Biochemist: The target is an 8-oxo-dGTP diphosphatase from a viral metagenome: MKVACGIMFDNANKILMGLRSDKGQNPNFWEFPGGKCEANETLEDCLHREWMEELNLKIKIEKLLHVSKSEDIECYFFIGKILDLGNLHVNVHQYVSFYDIEQLNQIRLFEDDRNIIPLLKN

The starting nanobody, numbered sequentially along its chain, is: EVQLQESGGGLVQAGGSLRLSCAASGSISSYNLVGWYRQAPGKQREVVAVINSGGNTNYVDSVKGRFTISRDNAKNTVYLQMNSLKPEDTAVYYCNVFDVYGGGTDEWGKGTLVTVSS

Predicted complex (target, then binder):
């Protein structure tokens, strides 16, 4: 199963993170928003679709940064930018927040997501 | 803007080694992410390895333990040491420099072909 995740910066170079629902699998972790890739879509198309569905946000995908593999799940981490925050609507997550890189070390993340933080530092 | 030139590609038997070099025409110290990407025939370009300015690295799982990325900012050069090569490593390898904070601008090399025969 392939999952696309977005490390997306706002105009102040902060990263948008979503707090997962308190129900379902792996509740109450902060994540780089994304979702499962559907049949016959590219990973980039998947990420665009998931960010529209979950957040109502258009993004510019710059490049693939990292792929992590856990059991039968492959997570594709893309880096890019949010084009306009004016339409932000939180449809899936409990909350979203914008973090500086250093603040990411202080929130509850999946191990694979936490392993990305060193790559993002200057 | 810098220009990147890869070298060190070629034909090699499975199990062999190659070292790729990427020479930049100017300073790469301002690009916090430097990497190697590859594209096999009929496939999309994929990330192989990245290294940041502090020396932190990540690799795609299929090359972990076999490939090593390094950067020498003083020489404006990026390297990829490829050991224990497999036929599935056959691809055009591209060097990339990327500024995460500078609006997402990047520069790509023209690529060097690596062919691994069985």
């Amino acid at each position: 199963m392939k999952v696309a995740c977005g490390i997306m910066f706002d105009n102040a170079n902060k990263i948008l993170m979503g707090l997962r629902s308190d129900k379902g699998q792996n509740p109450n972790f902060w994540e780089f928003p994304g979702g499962k890739c559907e049949a016959n879509e590219t990973l980039e198309d998947c990420l665009h679709r998931e960010w529209m569905e979950e957040l109502n946000l258009k993004i510019k995908i710059e490049k693939l940064l990292h792929v992590s593999k856990s059991e039968d799940i492959e997570c594709y981490f893309f880096i890019g930018k949010i084009l306009d925050l004016g339409n932000l609507h939180v449809n899936v997550h409990q909350y979203v927040s914008f973090y500086d890189i250093e603040q990411l070390n202080q929130i509850r993340l999946f191990e694979d997501d936490r392993n990305i933080i060193p790559l993002l530092k200057n | 803007e810098v220009q990147l030139q890869e070298s060190g590609g070629g034909l090699v038997q499975a199990g062999g080694s190659l070292r790729l070099s990427c020479a930049a025409s100017g300073s790469i110290s301002s690009y916090n992410l430097v990497g190697w990407y590859r594209q096999a025939p009929g496939k999309q370009r994929e990330v192989v390895a990245v290294i940041n300015s502090g020396g932190n690295t990540n690799y795609v799982d299929s090359v972990k333990g076999r490939f090593t990325i390094s950067r020498d900012n003083a020489k404006n050069t990026v390297y990829l040491q490829m050991n224990s090569l497999k036929p599935e490593d056959t691809a055009v390898y591209y060097c990339n420099v990327f500024d995460v904070y500078g609006g997402g601008t990047d520069e790509w090399g023209k690529g060097t072909l690596v062919t691994v025969s069985s």

Structural biologist: All the structures and binding outcomes here are computed rather than measured.

Biochemist: The first design is L33I, in CDR1, where the leucine rests against target L65 and L119. True or false: this costs some binding.

Structural biologist: False; predicted binding is retained. I33 keeps L65 but loses L119, while binder N52 gains a hydrogen bond to the L119 backbone. The changes may offset each other. The starting sequence remains the running best.

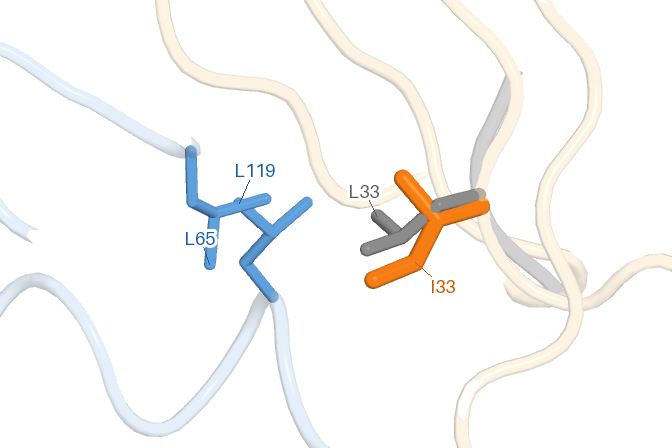
L33I beside target L65 and L119, with the old side chain gray, the new one orange and target residues blue. Only one of the repeated predictions is pictured each time, with dashes for its possible hydrogen bonds; the discussion ignores those that don't recur across predictions.

Biochemist: Binder N52, in CDR2, hydrogen-bonds to the backbone of target P118, and N96, in CDR3, to target K63. Do N52D and N96G together weaken the hold?

Structural biologist: Yes, the predicted hold is much weaker, and no reliable binding arrangement emerges. Both substitutions remove an amide that bonds to the target, so either could be responsible.

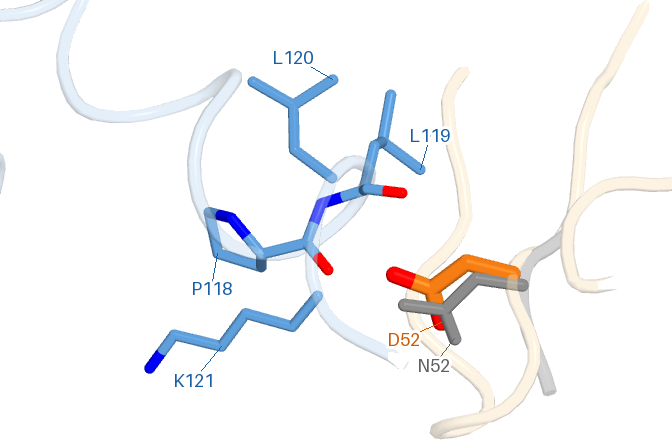
N52D overlaid on the earlier pose, with target P118, L119, L120 and K121.

Biochemist: Binder Y59, in CDR2, only grazes target H66. Is Y59N a gain or a loss?

Structural biologist: A wash, as modelled. The asparagine is just as peripheral, so the ring probably contributes little. Y59 stays.

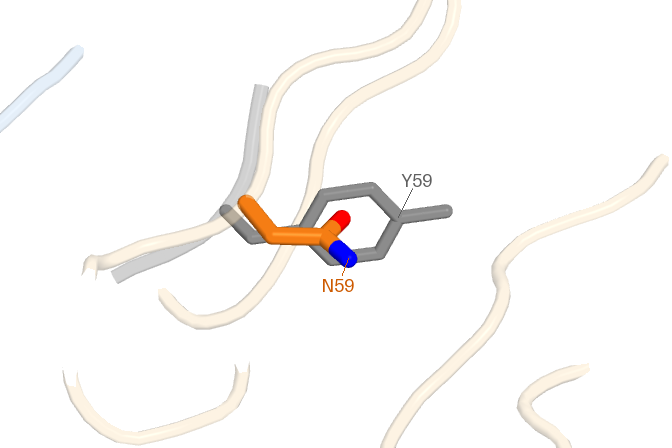
Y59N, with no target residue close enough to draw.

Biochemist: What happens with N52D plus F98L? Binder N52 bonds to the target's P118 backbone, and F98, in CDR3, lies against target E62, K63 and I79.

Structural biologist: Predicted binding falls sharply, and the binder's placement becomes uncertain. Leucine offers less surface than phenylalanine, but N52D is common to both large losses, so I can't single out F98L.

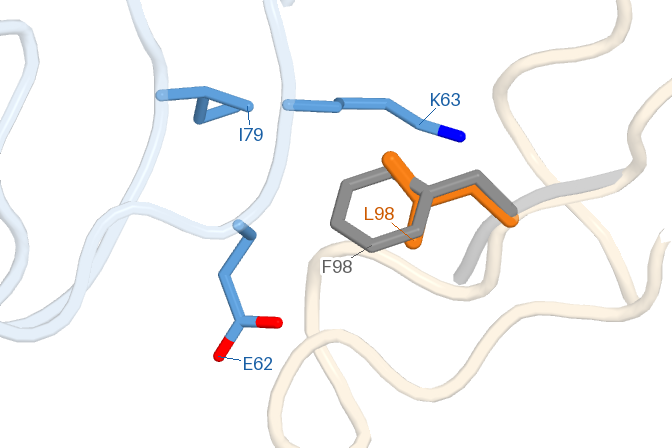
F98L overlaid on the earlier pose, with target E62, K63 and I79.

Biochemist: Binder N56, in CDR2, touches target P118, and V100, in CDR3, sits against target F9 and I79. Do N56H and V100D improve complementarity?

Structural biologist: No, predicted binding worsens, with no dependable pose. A carboxylate is probably costly to bury on that hydrophobic patch, though the histidine may share the blame.

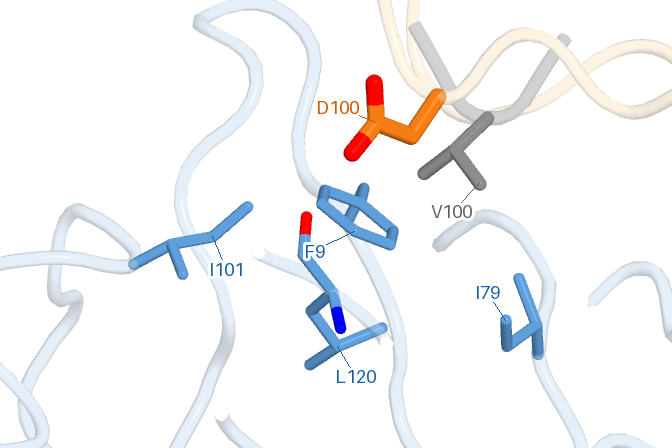
V100D with target F9, I79, I101 and L120.

Biochemist: Is N52V favourable, replacing the binder amide that bonds to the target's P118 backbone?

Structural biologist: No, it is predicted to be strongly unfavourable, leaving the pose unresolved. Valine's side chain cannot hydrogen-bond, which suggests that this backbone contact helps anchor the binder.

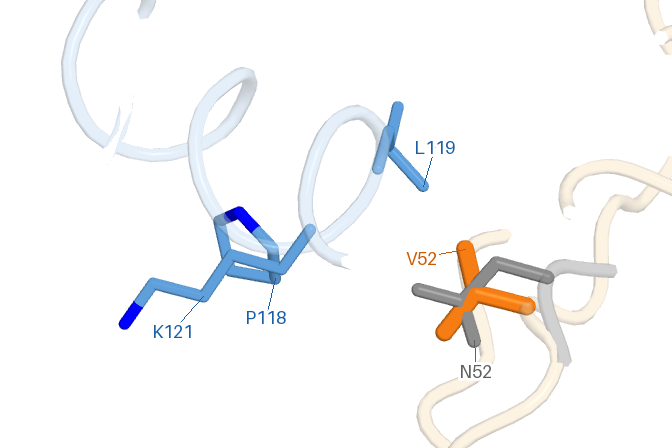
N52V with target P118, L119 and K121.

Biochemist: Binder Y59 skims target H66, while Y101, in CDR3, bonds to the target's L120 backbone and touches N122. True or false: Y59H with Y101L costs binding.

Structural biologist: True, the prediction is a loss, without a trustworthy pose. Since position 59 tolerates asparagine, I suspect the missing ring and hydroxyl at 101, but this pair doesn't isolate them.

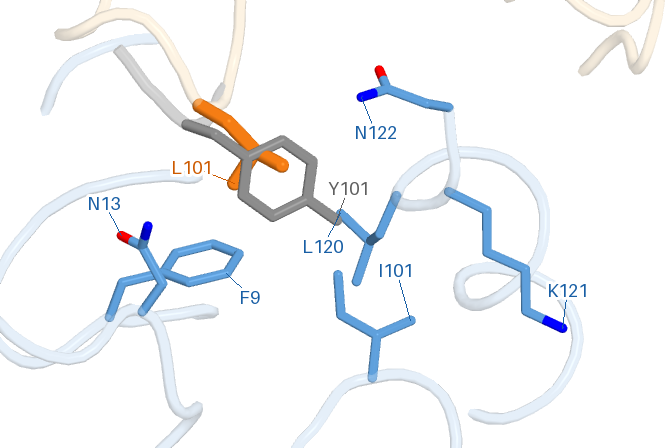
Y101L with target F9, N13, I101, L120, K121 and N122.

Biochemist: The binder's CDR3 glycines G103 and G104 just brush target E62 and K81. Do G103N and G104V loosen the hold?

Structural biologist: No, the modelled hold is about the same. Neither new residue makes a lasting contact. Binder Y101 also loses target L120 and N122, and the contacts don't explain why that is tolerated. The glycines stay.

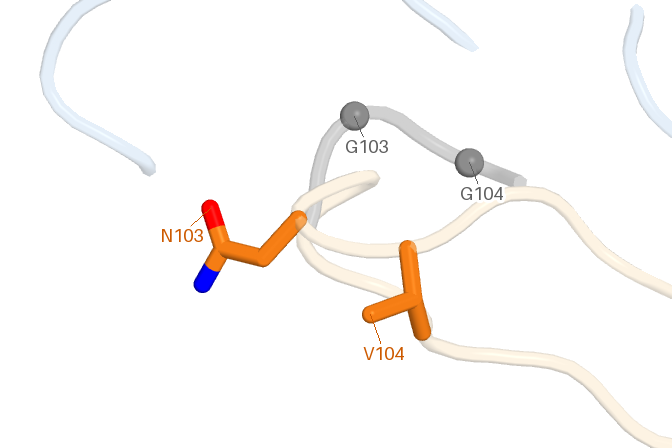
G103N and G104V, with the old binder overlaid on the new pose and no target residue close enough to draw.

Biochemist: Binder V100 meets target F9 and I79, and Y101 meets target L120 and N122. Is V100E with Y101D a gain or a loss?

Structural biologist: A large predicted loss, with no credible pose. Adjacent negative charges probably suit this largely hydrophobic surface poorly.

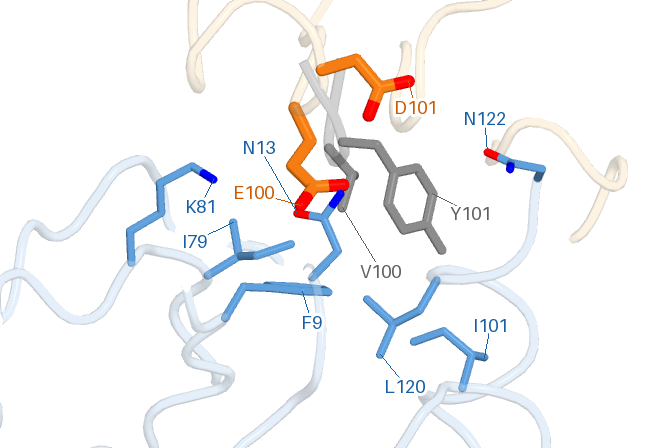
V100E and Y101D overlaid on the earlier pose, with target F9, N13, I79, K81, I101, L120 and N122.

Biochemist: What happens with Y101D alone, replacing the tyrosine that reaches target L120 and N122?

Structural biologist: Predicted binding goes down, and the pose is again uncertain. Aspartate probably lacks the ring's reach and packing surface. The drop is smaller than for the pair, suggesting that V100E adds harm of its own.

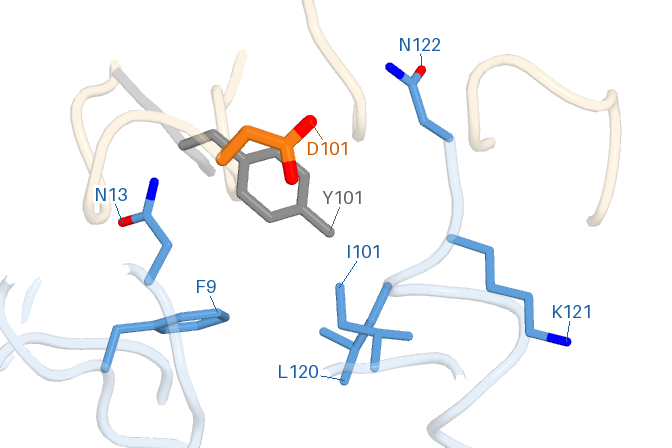
Y101D with target F9, N13, I101, L120, K121 and N122.

Biochemist: Binder N96 hydrogen-bonds to target K63. Does N96D improve complementarity?

Structural biologist: Yes, predicted binding improves greatly. D96 forms a salt bridge with K63, adding charge attraction with little change in size, which is the likely reason. Nearby contacts shift too. Binder F98 trades target E62 and I79 for L65. Binder Y101 gives up its bond to L120, settles against target F9 and bonds to K81 through its own backbone. This becomes the running best.

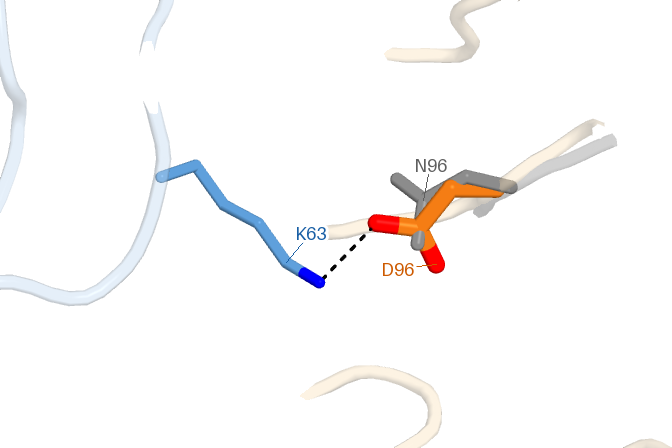
N96D with target K63.

Biochemist: With D96 in place, is N58A favourable? That CDR2 asparagine lies against target H66 and L119.

Structural biologist: Yes, the prediction is favourable. Alanine keeps both contacts, and the backbone of binder T105 gains a hydrogen bond to target K63, although binder L33 loses L119. A nonpolar side chain may suit this spot because it has no amide to strip of water. A58 joins the running best.

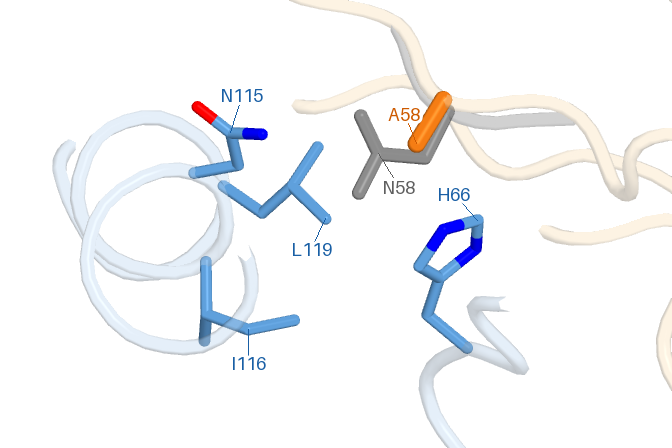
N58A with target H66, N115, I116 and L119.

Biochemist: True or false: T105S costs binding, given that this CDR3 residue's backbone bonds to target K63.

Structural biologist: False; computed binding holds steady. Serine keeps the bond, as you might expect of a backbone contact. Binder S53 gains a hydrogen bond to target N122 without evident benefit, and T105 stays.

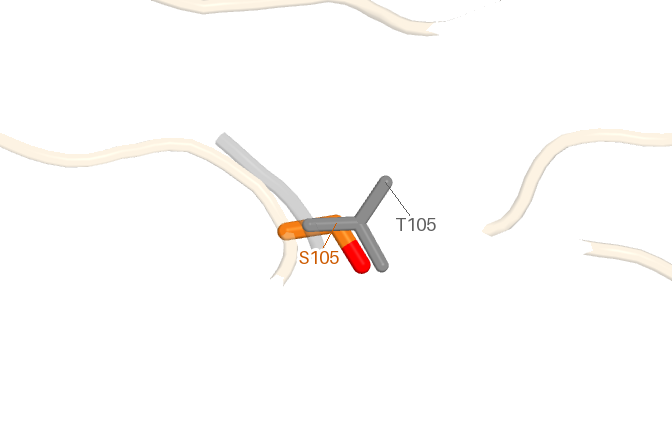
T105S, with no target residue close enough to draw.

Biochemist: Binder D96 pairs with target K63, and Y101 now rests on target F9, N13 and I101. Do D96W and Y101L reduce the hold?

Structural biologist: Yes, the predicted hold is far weaker, with no convincing pose. Tryptophan is bulky and cannot form the salt bridge, while leucine lacks tyrosine's flat face. Their shares can't be separated.

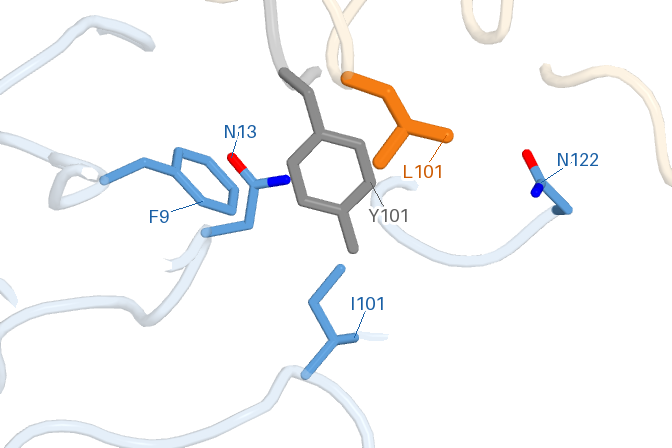
Y101L overlaid on the earlier pose, with target F9, N13, I101 and N122.

Biochemist: Binder N52 now bonds to the backbone of target P118 and K121. Is N52D on its own a gain or a loss?

Structural biologist: A large predicted loss. The binder takes a different pose, with D52 merely grazing target K63. Asparagine can donate hydrogen bonds to backbone carbonyls, which neither charged aspartate nor valine can do with its side chain. That probably explains both results, and shows how a swap that helps opposite a lysine can hurt opposite backbone.

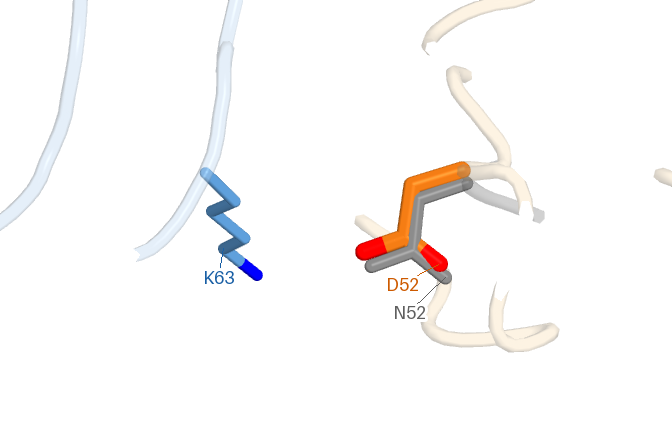
N52D with target K63, the old binder overlaid on the new pose.

Biochemist: Binder L33 touches target L65, and A58 touches target H66 and L119. What happens with L33I and A58L together?

Structural biologist: Predicted binding goes up. I33 reaches both L65 and L119, and L58 adds target I116. Binder N52 gains packing and a hydrogen bond to the backbone at L119, while binder V50 loses L65. Fuller hydrophobic packing is the likely reason. L33I is neutral in the starting design, which points toward L58, but neither is isolated in this background. Both enter the running best.

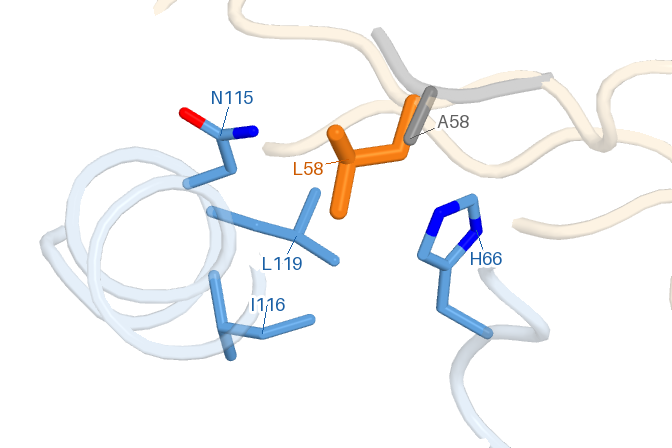
A58L with target H66, N115, I116 and L119.

Biochemist: Binder V100 nestles against target F9, I79 and L120. Does V100Y improve complementarity?

Structural biologist: No, predicted binding worsens. Tyrosine keeps those contacts and adds hydrogen bonds to the backbone of target L119 and K121, but binder Y101 loses target I101. The ring may crowd its neighbour, although the contacts alone don't settle the cause. V100 stays.

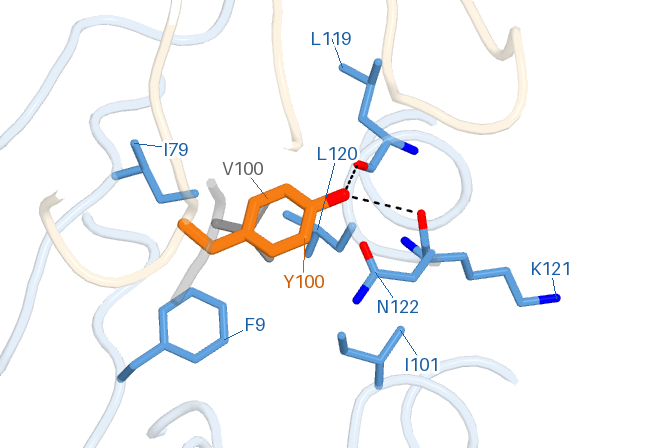
V100Y with target F9, I79, I101, L119, L120, K121 and N122.

Biochemist: Binder G54, in CDR2, makes only glancing contact with target N122. Is G54R favourable?

Structural biologist: It is predicted to be neutral. Arginine lies along target K121 and N122 and bonds to the N122 backbone. Contacts at this chain end may be too exposed and mobile to add much. G54 stays.

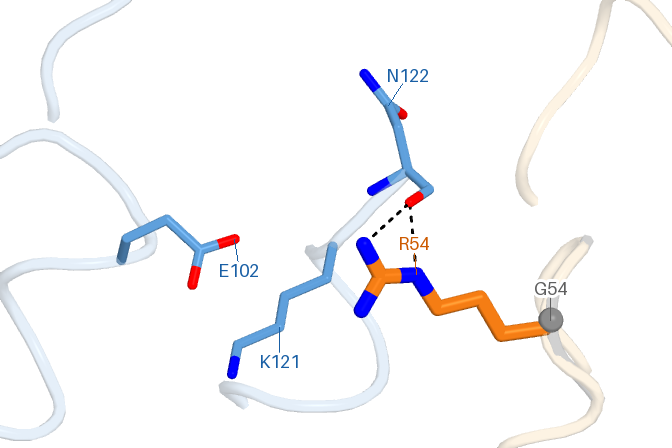
G54R with target E102, K121 and N122.

Biochemist: Binder L58 fits against target H66, I116 and L119. True or false: L58Y costs binding.

Structural biologist: True, and the predicted loss is large. Tyrosine keeps H66 and L119, touches target V67 and bonds to its backbone, but loses I116. Binder I33 loses L119, and framework residue V47 loses target L65 and H66. Binder D96 and W108 gain packing with target K63, and F98 with I79, evidently without compensating. The long, polar-tipped ring probably disturbs a site that suits alanine and leucine. L58 stays.

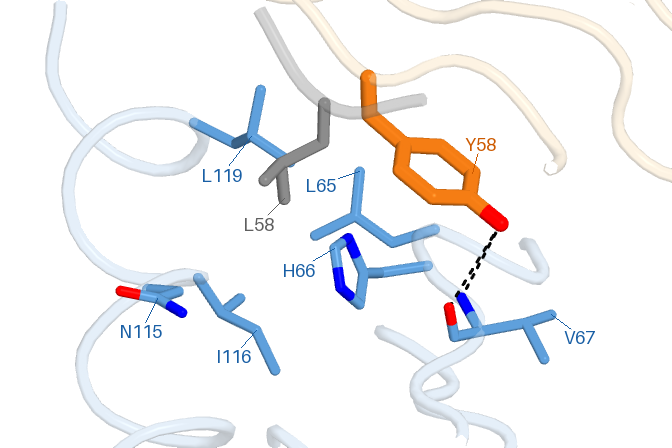
L58Y with target L65, H66, V67, N115, I116 and L119.

Biochemist: Which design is best overall?

Structural biologist: The one carrying L33I, N58L and N96D, which has a confidently modelled interface and is predicted to bind far better than the start: EVQLQESGGGLVQAGGSLRLSCAASGSISSYNIVGWYRQAPGKQREVVAVINSGGNTLYVDSVKGRFTISRDNAKNTVYLQMNSLKPEDTAVYYCDVFDVYGGGTDEWGKGTLVTVSS

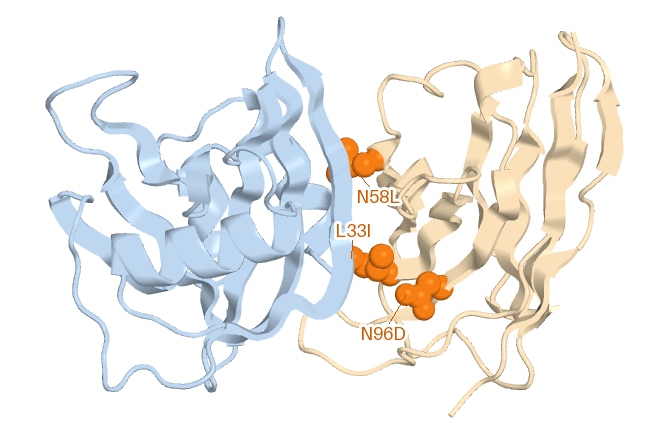
The final complex, with the target pale blue, the binder pale orange and side chains that differ from the start as orange spheres.

Biochemist: What does this target want from a binder?

Structural biologist: The predictions favour hydrophobic packing held in place by well-matched polar contacts. They favour aspartate at binder position 96, opposite target K63, and asparagine at 52, facing the backbone of target P118, L119 and K121. Aliphatic side chains suit binder 33 and 58, around target L65, H66, I116 and L119. Compact valine suits 100, against target F9, I79 and L120, with tyrosine at 101 against target F9, N13 and I101.

Binder F98 covers target K63 and L65, and framework Y37 bonds to the target's L64 backbone, though neither is varied alone. Binder positions 54, 59 and 103 to 105 tolerate some change without predicted gain.

The predictions argue against losing the amide at 52, placing acids at 100 or 101, and putting tyrosine at 58 or 100, where added hydrogen bonds come with weaker modelled binding.